# Reshaping an antibody against a DUF4431 protein

A histidine in a histidine-rich loop marks the site on our target, a DUF4431 domain-containing protein from *Xenorhabdus*. Aromatic and acidic side chains make up much of the surrounding surface. The binder is an antibody Fv. All structures and binding effects here are computed estimates that only experiments could confirm.

Target sequence: MLKKIAVALFLVSATANATDLPYFKTVGVSGILSTVDGDDDGLPYSLKEMPVIKLDSPVNVIAPSSDDEDTETFTEIGVSTIQLAMDKDWMMEKFRQMKGQRARVMCGFYHSHTAHHVTPVVCDVANITTIN

Starting design: VH: EVQLVESGGGLVQPGGSLRLSCAASGYTNTYYDYHWVRQAPGKGLEWIGGIDPVRGKTIFSPKFKGRFTISADTSKNTAYLQMNSLRAEDTAVYYCARTFFRFTFDYWGQGTLVTVSS VL: DIQMTQSPSSLSASVGDRVTITCRASSSQSLSYLHWYQQKPGKAPKLLIYSTDNLQSGVPSRFSGSRSGTDFTLTISSLQPEDFATYYCQQDNLRTLLVTFGQGTKVEIK

Predicted structure:
């Protein structure tokens, strides 16, 4: 009787709400294009209006297996806001046009590793498209 | 105008130590990561490492990890390269460079010469 | 360990020539980006092109970049007297966080 109850409880508790997504592979996410202000209190510079996507549903971003002890890539659970790294003028233009709207963004995820990163997971943007 | 000015280069004996400084000016509302790149006479560019001055987090080329250290003082807009146990092959011009986005080095200092010789 | 191999190591060209320089990565990895720098004797490097094909502000439009697989190309459409310099490619990798420069290509006057 106890074994059956324990097995059922483990099976039920294993169904998390968030989808598992990998780092370093192109994946699509959907949400509202927005901005956030990073924590720049007392700093001589600004982290204002940093471009992000606020996801429709949270995701988990799963670190790969690694033989390197010095990796800066960590598993992040329940991610709902992801900074957008955009290196083409057309991407920035499209972000500006679509700010406040729902979009699909094709991302290569990587972990924050510089002072310019304001969210733990960052999207290297490959494409931005409208929804609806 | 953005400027990066390296200092602290000079002549040092093998086994010696030297600390280089990189002072940034031309202040804006953005901040930048600092990187060190060296160039031996007549040779190509070699990346040493960099620092996120806000978090103090460093990244190093495997060749230099454990031999050199990088630090920063955000109140002075200055990064440092501490070099220990210097060898003749460390003779080079040492540049600092900055990046805002990825490892794109958009501004470079003019370099400081380090000569390791008896 | 990504290695960047530039070719040629040097070239001679005349003003007005079309010049191409190739930088080849030793393997294909996602989220690797490539940048191009110009260096004149006694000067620090200067950024020309970032992320394969984005022209840096203030750089003349005769410079362009492109990619085919693991081959990246810097093109100077019509060489000018001020373009005689050494050119370096530089790769970064968002997975390893490592930076690698190519060996350089010296462009000399013919």
């Amino acid at each position: 009787m106890l074994k059956k109850i324990a097995v059922a409880l483990f099976l039920v508790s294993a169904t998390a709400n968030a989808t598992d997504l990998p780092y370093f592979k192109t994946v699509g996410v959907s949400g509202i294009l927005s901005t956030v202000d990073g924590d720049d209190d007392g700093l001589p510079y600004s982290l204002k209006e940093m471009p992000v996507i606020k996801l429709d549903s949270p995701v988990n971003v799963i670190a790969p297996s690694s033989d390197d002890e010095d990796t800066e890539t960590f598993t992040e659970i329940g991610v709902s806001t992801i900074q957008l790294a955009m290196d083409k003028d057309w991407m920035m233009e499209k972000f500006r046009q679509m700010k406040g709207q729902r979009a699909r963004v094709m991302c290569g995820f990587y972990h924050s590793h510089t002072a310019h990163h304001v969210t733990p997971v960052v999207c290297d943007v490959a494409n931005i498209t409208t929804i609806n | 105008e953005v400027q990066l000015v390296e200092s602290g280069g000079g002549l040092v004996q093998p086994g010696g130590s030297l600390r280089l400084s990189c002072a940034a000016s031309g202040y804006t509302n953005t901040y930048y990561d600092y990187h060190w790149v060296r160039q031996a006479p007549g040779k190509g560019l070699e990346w040493i490492g960099g620092i996120d001055p806000v978090r103090g987090k460093t990244i190093f080329s495997p060749k230099f990890k454990g031999r050199f250290t990088i630090s920063a003082d955000t109140s002075k807009n200055t990064a440092y390269l501490q070099m220990n146990s210097l060898r003749a092959e460390d003779t080079a011009v040492y540049y600092c460079a900055r990046t805002f986005f990825r490892f794109t080095f958009d501004y470079w200092g003019q370099g400081t010469l380090v000569t390791v010789s008896s | 360990d990504i290695q960047m191999t530039q070719s040629p190591s040097s070239l001679s060209a005349s003003v007005g020539d079309r010049v191409t320089i190739t930088c080849r990565a030793s393997s294909s990895q996602s989220l690797s980006y490539l940048h191009w720098y110009q260096q004149k004797p006694g000067k620090a490097p200067k950024l020309l092109i970032y992320s394969t094909d984005n022209l840096q502000s203030g750089v003349p439009s005769r410079f362009s970049g492109s990619r085919s697989g693991t081959d990246f190309t810097l093109t100077i459409s019509s060489l000018q007297p001020e373009d005689f310099a050494t050119y370096y490619c530089q790769q970064d990798n968002l997975r390893t966080l490592l930076v690698t420069f190519g060996q350089g290509t010296k462009v000399e006057i013919k």

Binder residues carry H: for the heavy chain or L: for the light chain, and target residues have no prefix. Numbering is sequential along each chain.

That histidine, His116, initially meets H:Phe100 of CDR-H3, while Asp124 pairs with H:Arg102 and L:Tyr33. Each variant is built on the best design so far, called the baseline, and compared with it.

## 1. L:L31F

The L:L31F variant is predicted to gain affinity for the target. In CDR-L1, L:Leu31 rests against Phe24, Gly108 and Asp124. Phenylalanine keeps those neighbours and also reaches Lys25, so its broad, flat ring probably covers the patch more fully. This variant becomes the baseline.

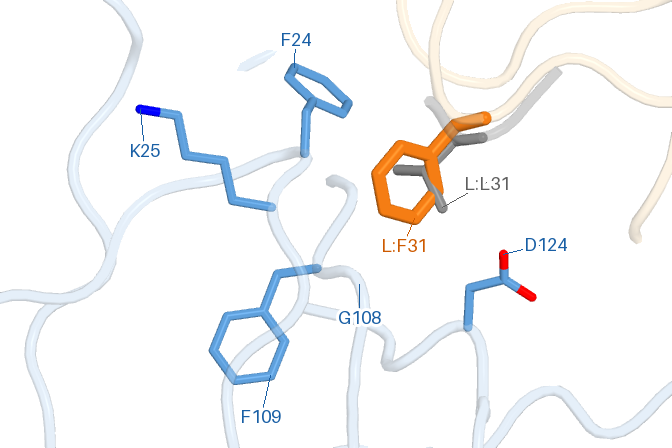
L:L31F, with the old side chain in gray, the new one in orange, and target residues including Phe24, Lys25 and Asp124 in blue. Only one of the repeated predictions is pictured each time, with dashes for its possible hydrogen bonds; the text goes by what most predictions agree on, which may be fewer bonds.

## 2. H:D33E and L:L94F

With H:D33E and L:L94F, the modelled interaction is greatly weakened. In the baseline, H:Asp33 of CDR-H1 sits against Thr114, and L:Leu94 of CDR-L3 against Tyr110. Both swaps keep the chemical character but add bulk, which may crowd these positions. The variant cannot be placed reliably on the target, and neither swap can be blamed alone.

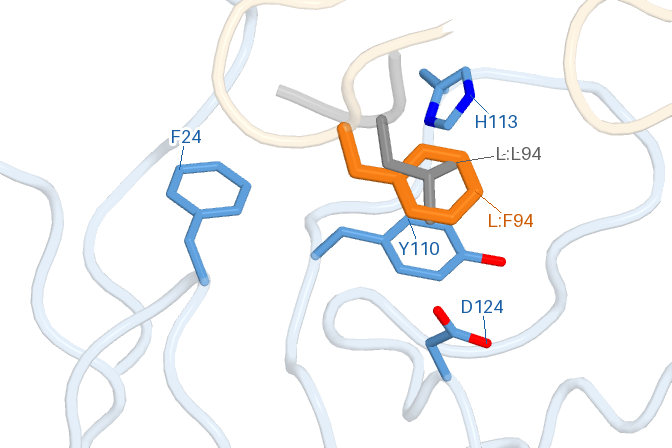
L:L94F beside Phe24, Tyr110 and His113.

## 3. L:R95Y

Once L:R95Y is made, the binder is expected to grip the target far more loosely than the baseline does. There, L:Arg95 of CDR-L3 lies along Phe24 and forms a salt bridge with Asp67. Tyrosine could still offer a packing surface, but it has no positive charge. Losing the ion pair is a plausible cause, though the new contacts are uncertain.

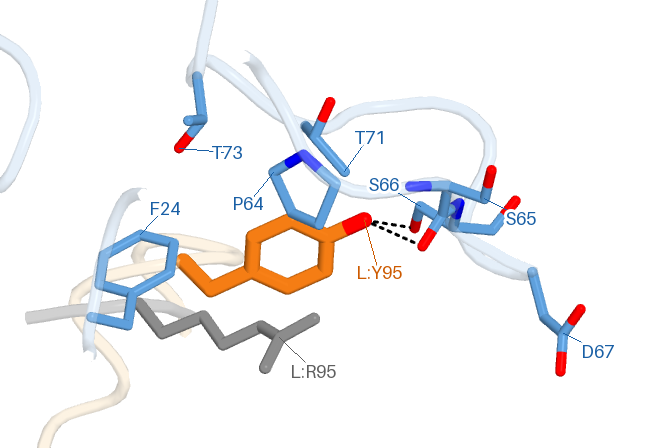
L:R95Y with Phe24, Pro64 and Asp67.

## 4. H:N29W and H:F101W

The variant with H:N29W and H:F101W is predicted to lose much of its affinity. In the baseline, H:Asn29 of CDR-H1 touches Ser46, and H:Phe101 of CDR-H3 meets His116. Tryptophan may be too large at either place, but no dependable arrangement of the complex emerges to show which.

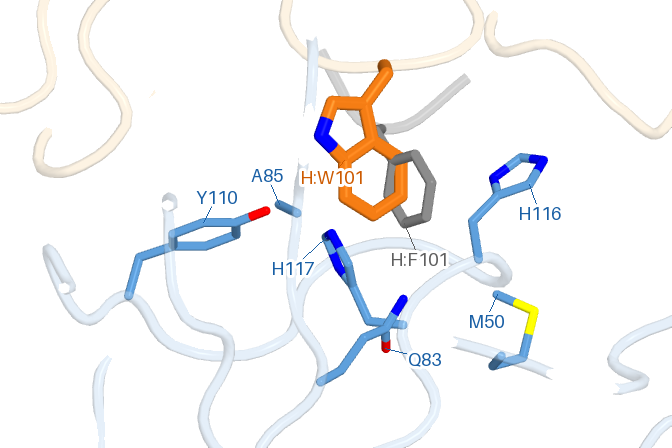
H:F101W near Ala85, Tyr110 and His116.

## 5. H:R55N

In the H:R55N variant, the computed interaction is much weaker. H:Arg55 of CDR-H2 donates hydrogen bonds to the backbone of Thr114 and His117. Asparagine is also a donor, but it is much shorter and uncharged. It probably cannot span the same gap, although its placement is unresolved.

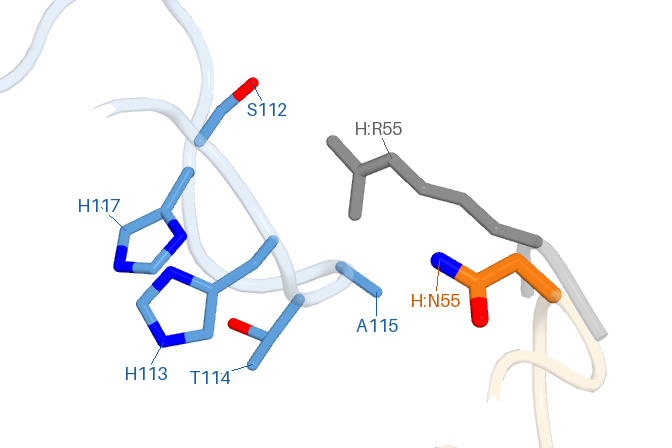
H:R55N beside the loop carrying Thr114 and His117.

## 6. H:Y31L and L:L94P

After H:Y31L and L:L94P, the predicted grip is looser than the baseline's. H:Tyr31 of CDR-H1 nestles among Tyr45, Ala115 and His116, and its backbone hydrogen bonds to His116. A branched leucine may fit there less well. Proline, meanwhile, could bend CDR-L3 and give up the contact between L:Leu94 and Tyr110. With no trustworthy structure for the variant, both explanations stay open.

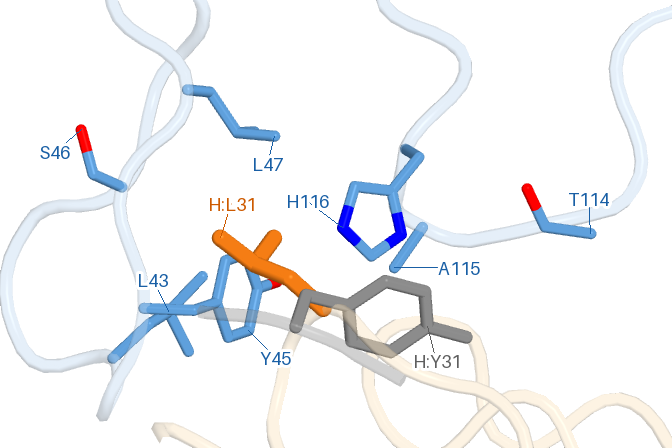
H:Y31L, laid onto the baseline's pose, with Tyr45, Ala115 and His116.

## 7. H:Y31L and H:R55L

The variant combining H:Y31L with H:R55L is expected to lose affinity. It again removes the ring beside Tyr45, and H:Leu55 has no side-chain donor for the backbone of Thr114 or His117. How it sits on the target is unclear. H:Y31L has now appeared in two poorer variants, but either partner swap could explain its own variant's loss.

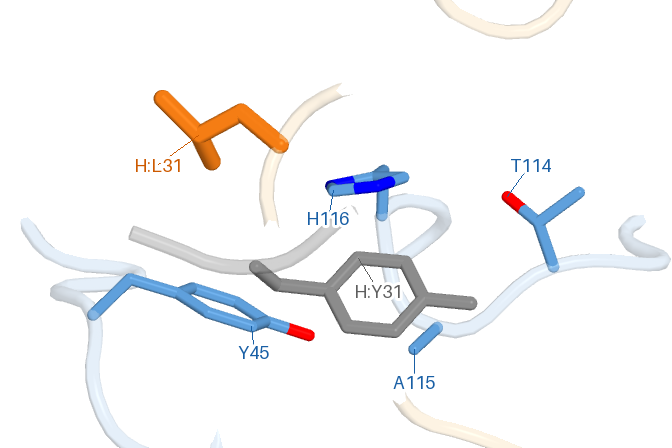
H:Y31L among Tyr45, Thr114, Ala115 and His116.

## 8. H:F101Y and L:F31S

With H:F101Y and L:F31S, the modelled interaction is weakened. H:Tyr101 trades the His116 contact for Ala85 and Asp87, and gains a hydrogen bond to Asp124. However, L:Ser31 makes no lasting contact with the Phe24 patch, and L:Asn54 loses its hydrogen bond to the Asp87 backbone. The lost packing probably outweighs whatever the tyrosine adds, so a new hydrogen bond is not enough to judge a variant by.

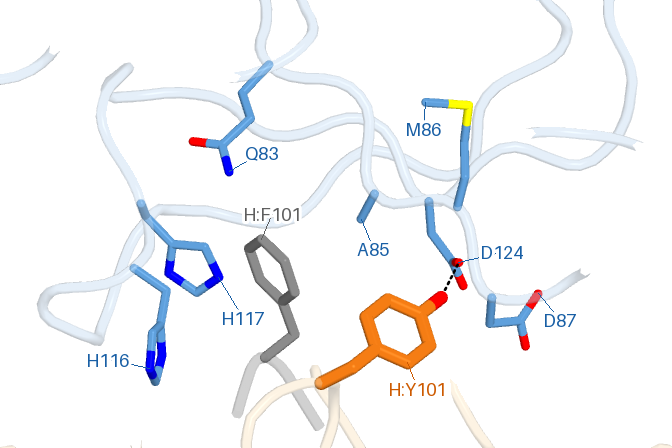
H:F101Y with Ala85, Asp87, His116 and Asp124.

## 9. H:D33A

Once H:D33A is made, the binder is predicted to hold the target more loosely. Alanine trims away the carboxylate of the side chain that rests on Thr114, and the resulting complex is poorly defined. Because this swap comes alone, it suggests that the size or polarity of aspartate matters here.

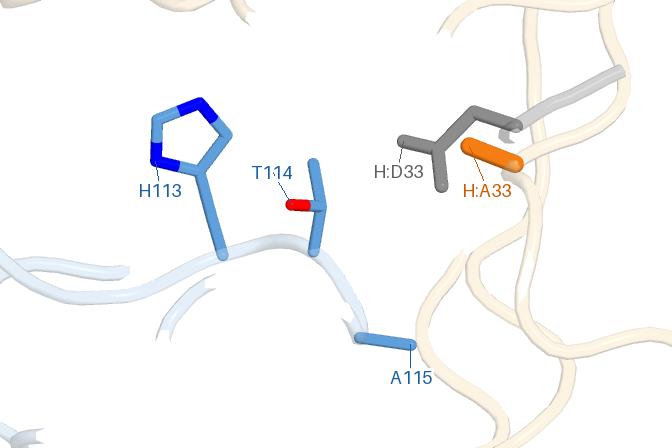
H:D33A next to His113, Thr114 and Ala115.

## 10. H:K57H and H:R102N

The variant with H:K57H and H:R102N loses computed affinity. In the baseline, H:Lys57 of CDR-H2 forms a salt bridge with Glu72, as H:Arg102 does with Asp124. Afterwards, H:His57 only grazes His113, and H:Asn102 has no consistent partner. These acidic residues seem to need long, positive side chains, though the cost of each swap is unknown.

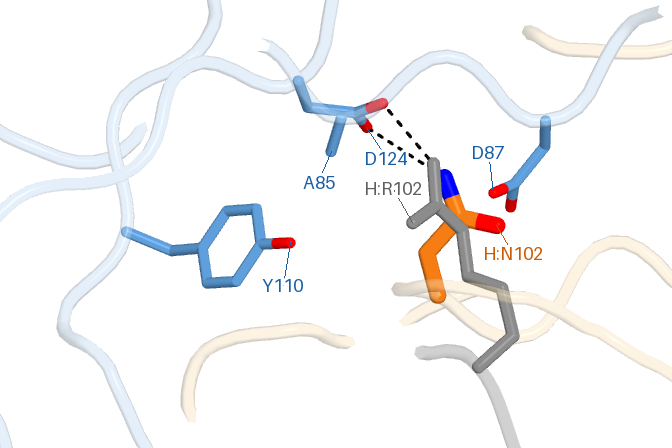
H:R102N near Asp87, Tyr110 and Asp124.

## 11. H:T28V and L:R95N

With H:T28V and L:R95N, the predicted interaction weakens sharply. H:Thr28 of CDR-H1 only brushes Pro44, whereas L:Arg95 engages Phe24 and Asp67. The new contacts cannot be read reliably. The arginine is the likelier cause, since replacing it alone was also very costly, but the valine may contribute.

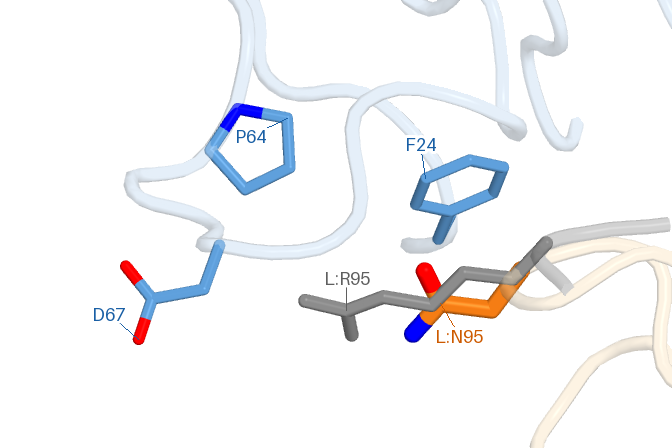
L:R95N with Phe24, Pro64 and Asp67.

## 12. L:S51N and L:L94W

After L:S51N and L:L94W, the expected grip is far looser than the baseline's. L:Ser51 of CDR-L2 hydrogen bonds to Asp87 and, through its backbone, to Lys88. Asparagine may upset that geometry, while tryptophan may overfill the space beside Tyr110. No convincing placement is found to distinguish the two.

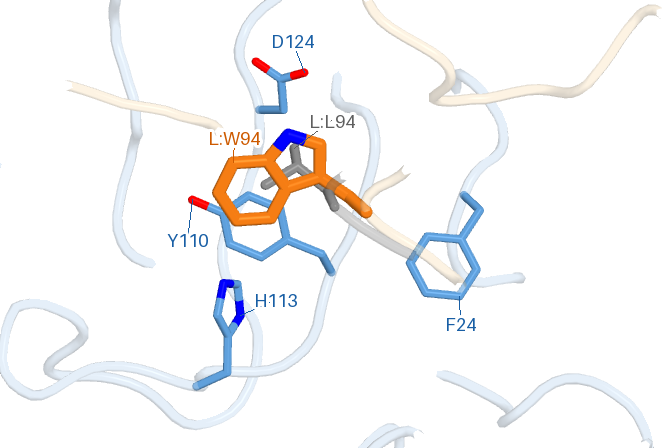
L:L94W beside Phe24, Tyr110 and His113.

## 13. H:Y31N and L:L94Y

The variant with H:Y31N and L:L94Y is predicted to suffer a large loss of affinity. A polar amide replaces the ring beside Tyr45 and Ala115, and an aromatic ring replaces the leucine on Tyr110. The bound geometry is uncertain. Every variant with an aromatic in place of L:Leu94 has fared far worse, which suggests limited room, although each carries another swap.

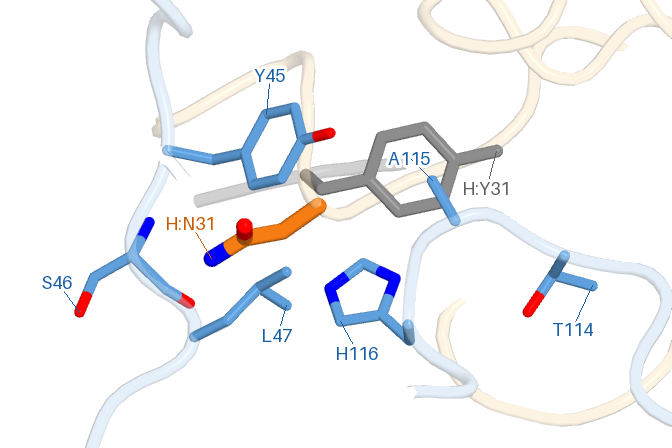
H:Y31N, laid onto the baseline's pose, with Tyr45, Ala115 and His116.

## 14. H:T28S and H:T99E

With H:T28S and H:T99E, the modelled interaction is strengthened. The direct contacts explain little: H:Ser28 gives up a faint touch on Pro44, and H:Glu99 of CDR-H3 just reaches Thr114, where threonine had no regular partner.

Elsewhere, H:Tyr32 takes over packing against His116 from H:Tyr31, and H:Phe101 gains Met86 and Asp87. The benefit may come from the loops settling differently. Both swaps join L:L31F in the baseline.

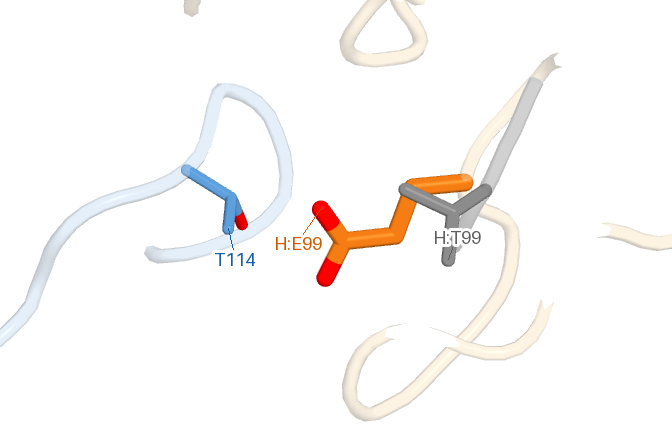
H:T99E next to Thr114.

## 15. H:Y31A and H:Y32W

Once H:Y31A and H:Y32W are made, the binder is predicted to grip the target more tightly than the baseline does. Beforehand, H:Tyr31 contacts Leu43 and Tyr45, with a backbone hydrogen bond to His116. H:Ala31 instead tucks among Tyr45, Leu47, Ala115 and His116. H:Trp32 gives up its predecessor's packing on His116 and only skims Tyr45 and Ala115.

Nearby, H:Tyr27 gains Pro44 and Tyr45, and H:Ser28 forms a backbone-to-backbone hydrogen bond with Pro44. H:Phe101 loses Met86, and L:Ser51 loses its hydrogen bond to Asp87. Alanine may let CDR-H1 approach more closely than tyrosine, leucine or asparagine allow, but the tryptophan could also reshape the loop. Both swaps are kept.

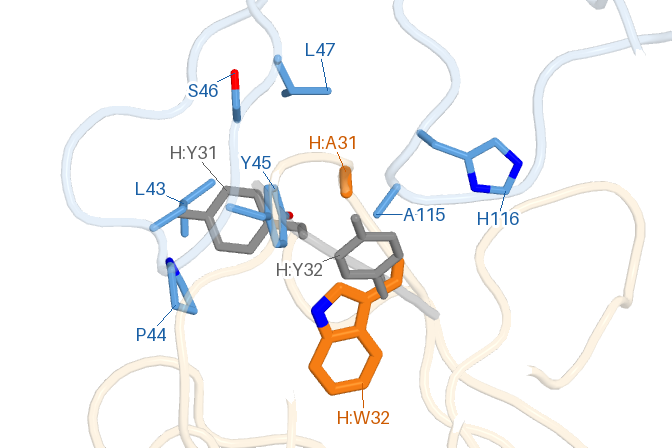
H:Y31A and H:Y32W with Pro44, Tyr45, Leu47, Ala115 and His116.

## The final design

The best design carries L:L31F, H:T28S, H:T99E, H:Y31A and H:Y32W. It is predicted to bind far better than the start, and its interface is modelled with confidence.

Final sequence: VH: EVQLVESGGGLVQPGGSLRLSCAASGYSNTAWDYHWVRQAPGKGLEWIGGIDPVRGKTIFSPKFKGRFTISADTSKNTAYLQMNSLRAEDTAVYYCAREFFRFTFDYWGQGTLVTVSS VL: DIQMTQSPSSLSASVGDRVTITCRASSSQSFSYLHWYQQKPGKAPKLLIYSTDNLQSGVPSRFSGSRSGTDFTLTISSLQPEDFATYYCQQDNLRTLLVTFGQGTKVEIK

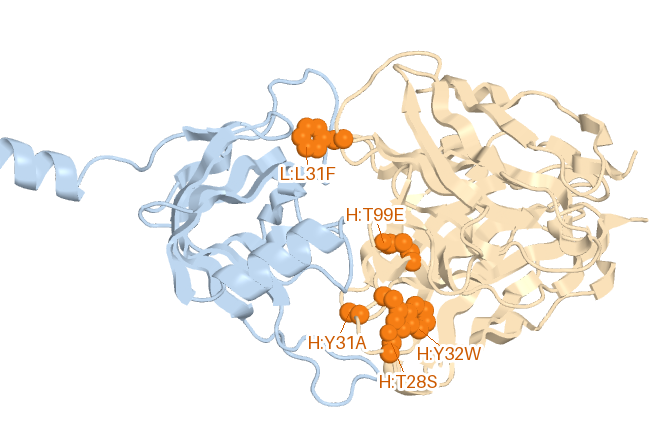
The final complex, with the target in pale blue, the binder in pale orange, and side chains that differ from the start as orange spheres.

## What this target wants from a binder

The predictions favor long, positive side chains at several points: H:Lys57 facing Glu72, H:Arg102 facing Asp124, H:Arg55 reaching the backbone of the histidine-rich loop, and L:Arg95 along Phe24. In the final model, L:Arg95 hydrogen bonds to the Phe24 backbone and lacks the Asp67 salt bridge, so its value probably goes beyond that pairing.

They also favor matching size to place. The Phe24 and Gly108 patch suits the aromatic L:Phe31, Tyr110 suits the aliphatic L:Leu94, and Thr114 suits the short, polar H:Asp33. Between Tyr45 and His116, the preferred CDR-H1 combines a small H:Ala31 with H:Trp32, in a design already carrying H:Ser28 and H:Glu99. These four swaps are supported only as pairs.

The predictions argue against removing the positive residues, trimming H:Asp33 or shrinking L:Phe31. With less certainty, they also discourage aromatics in place of L:Leu94 and tryptophans at H:Asn29 and H:Phe101 together.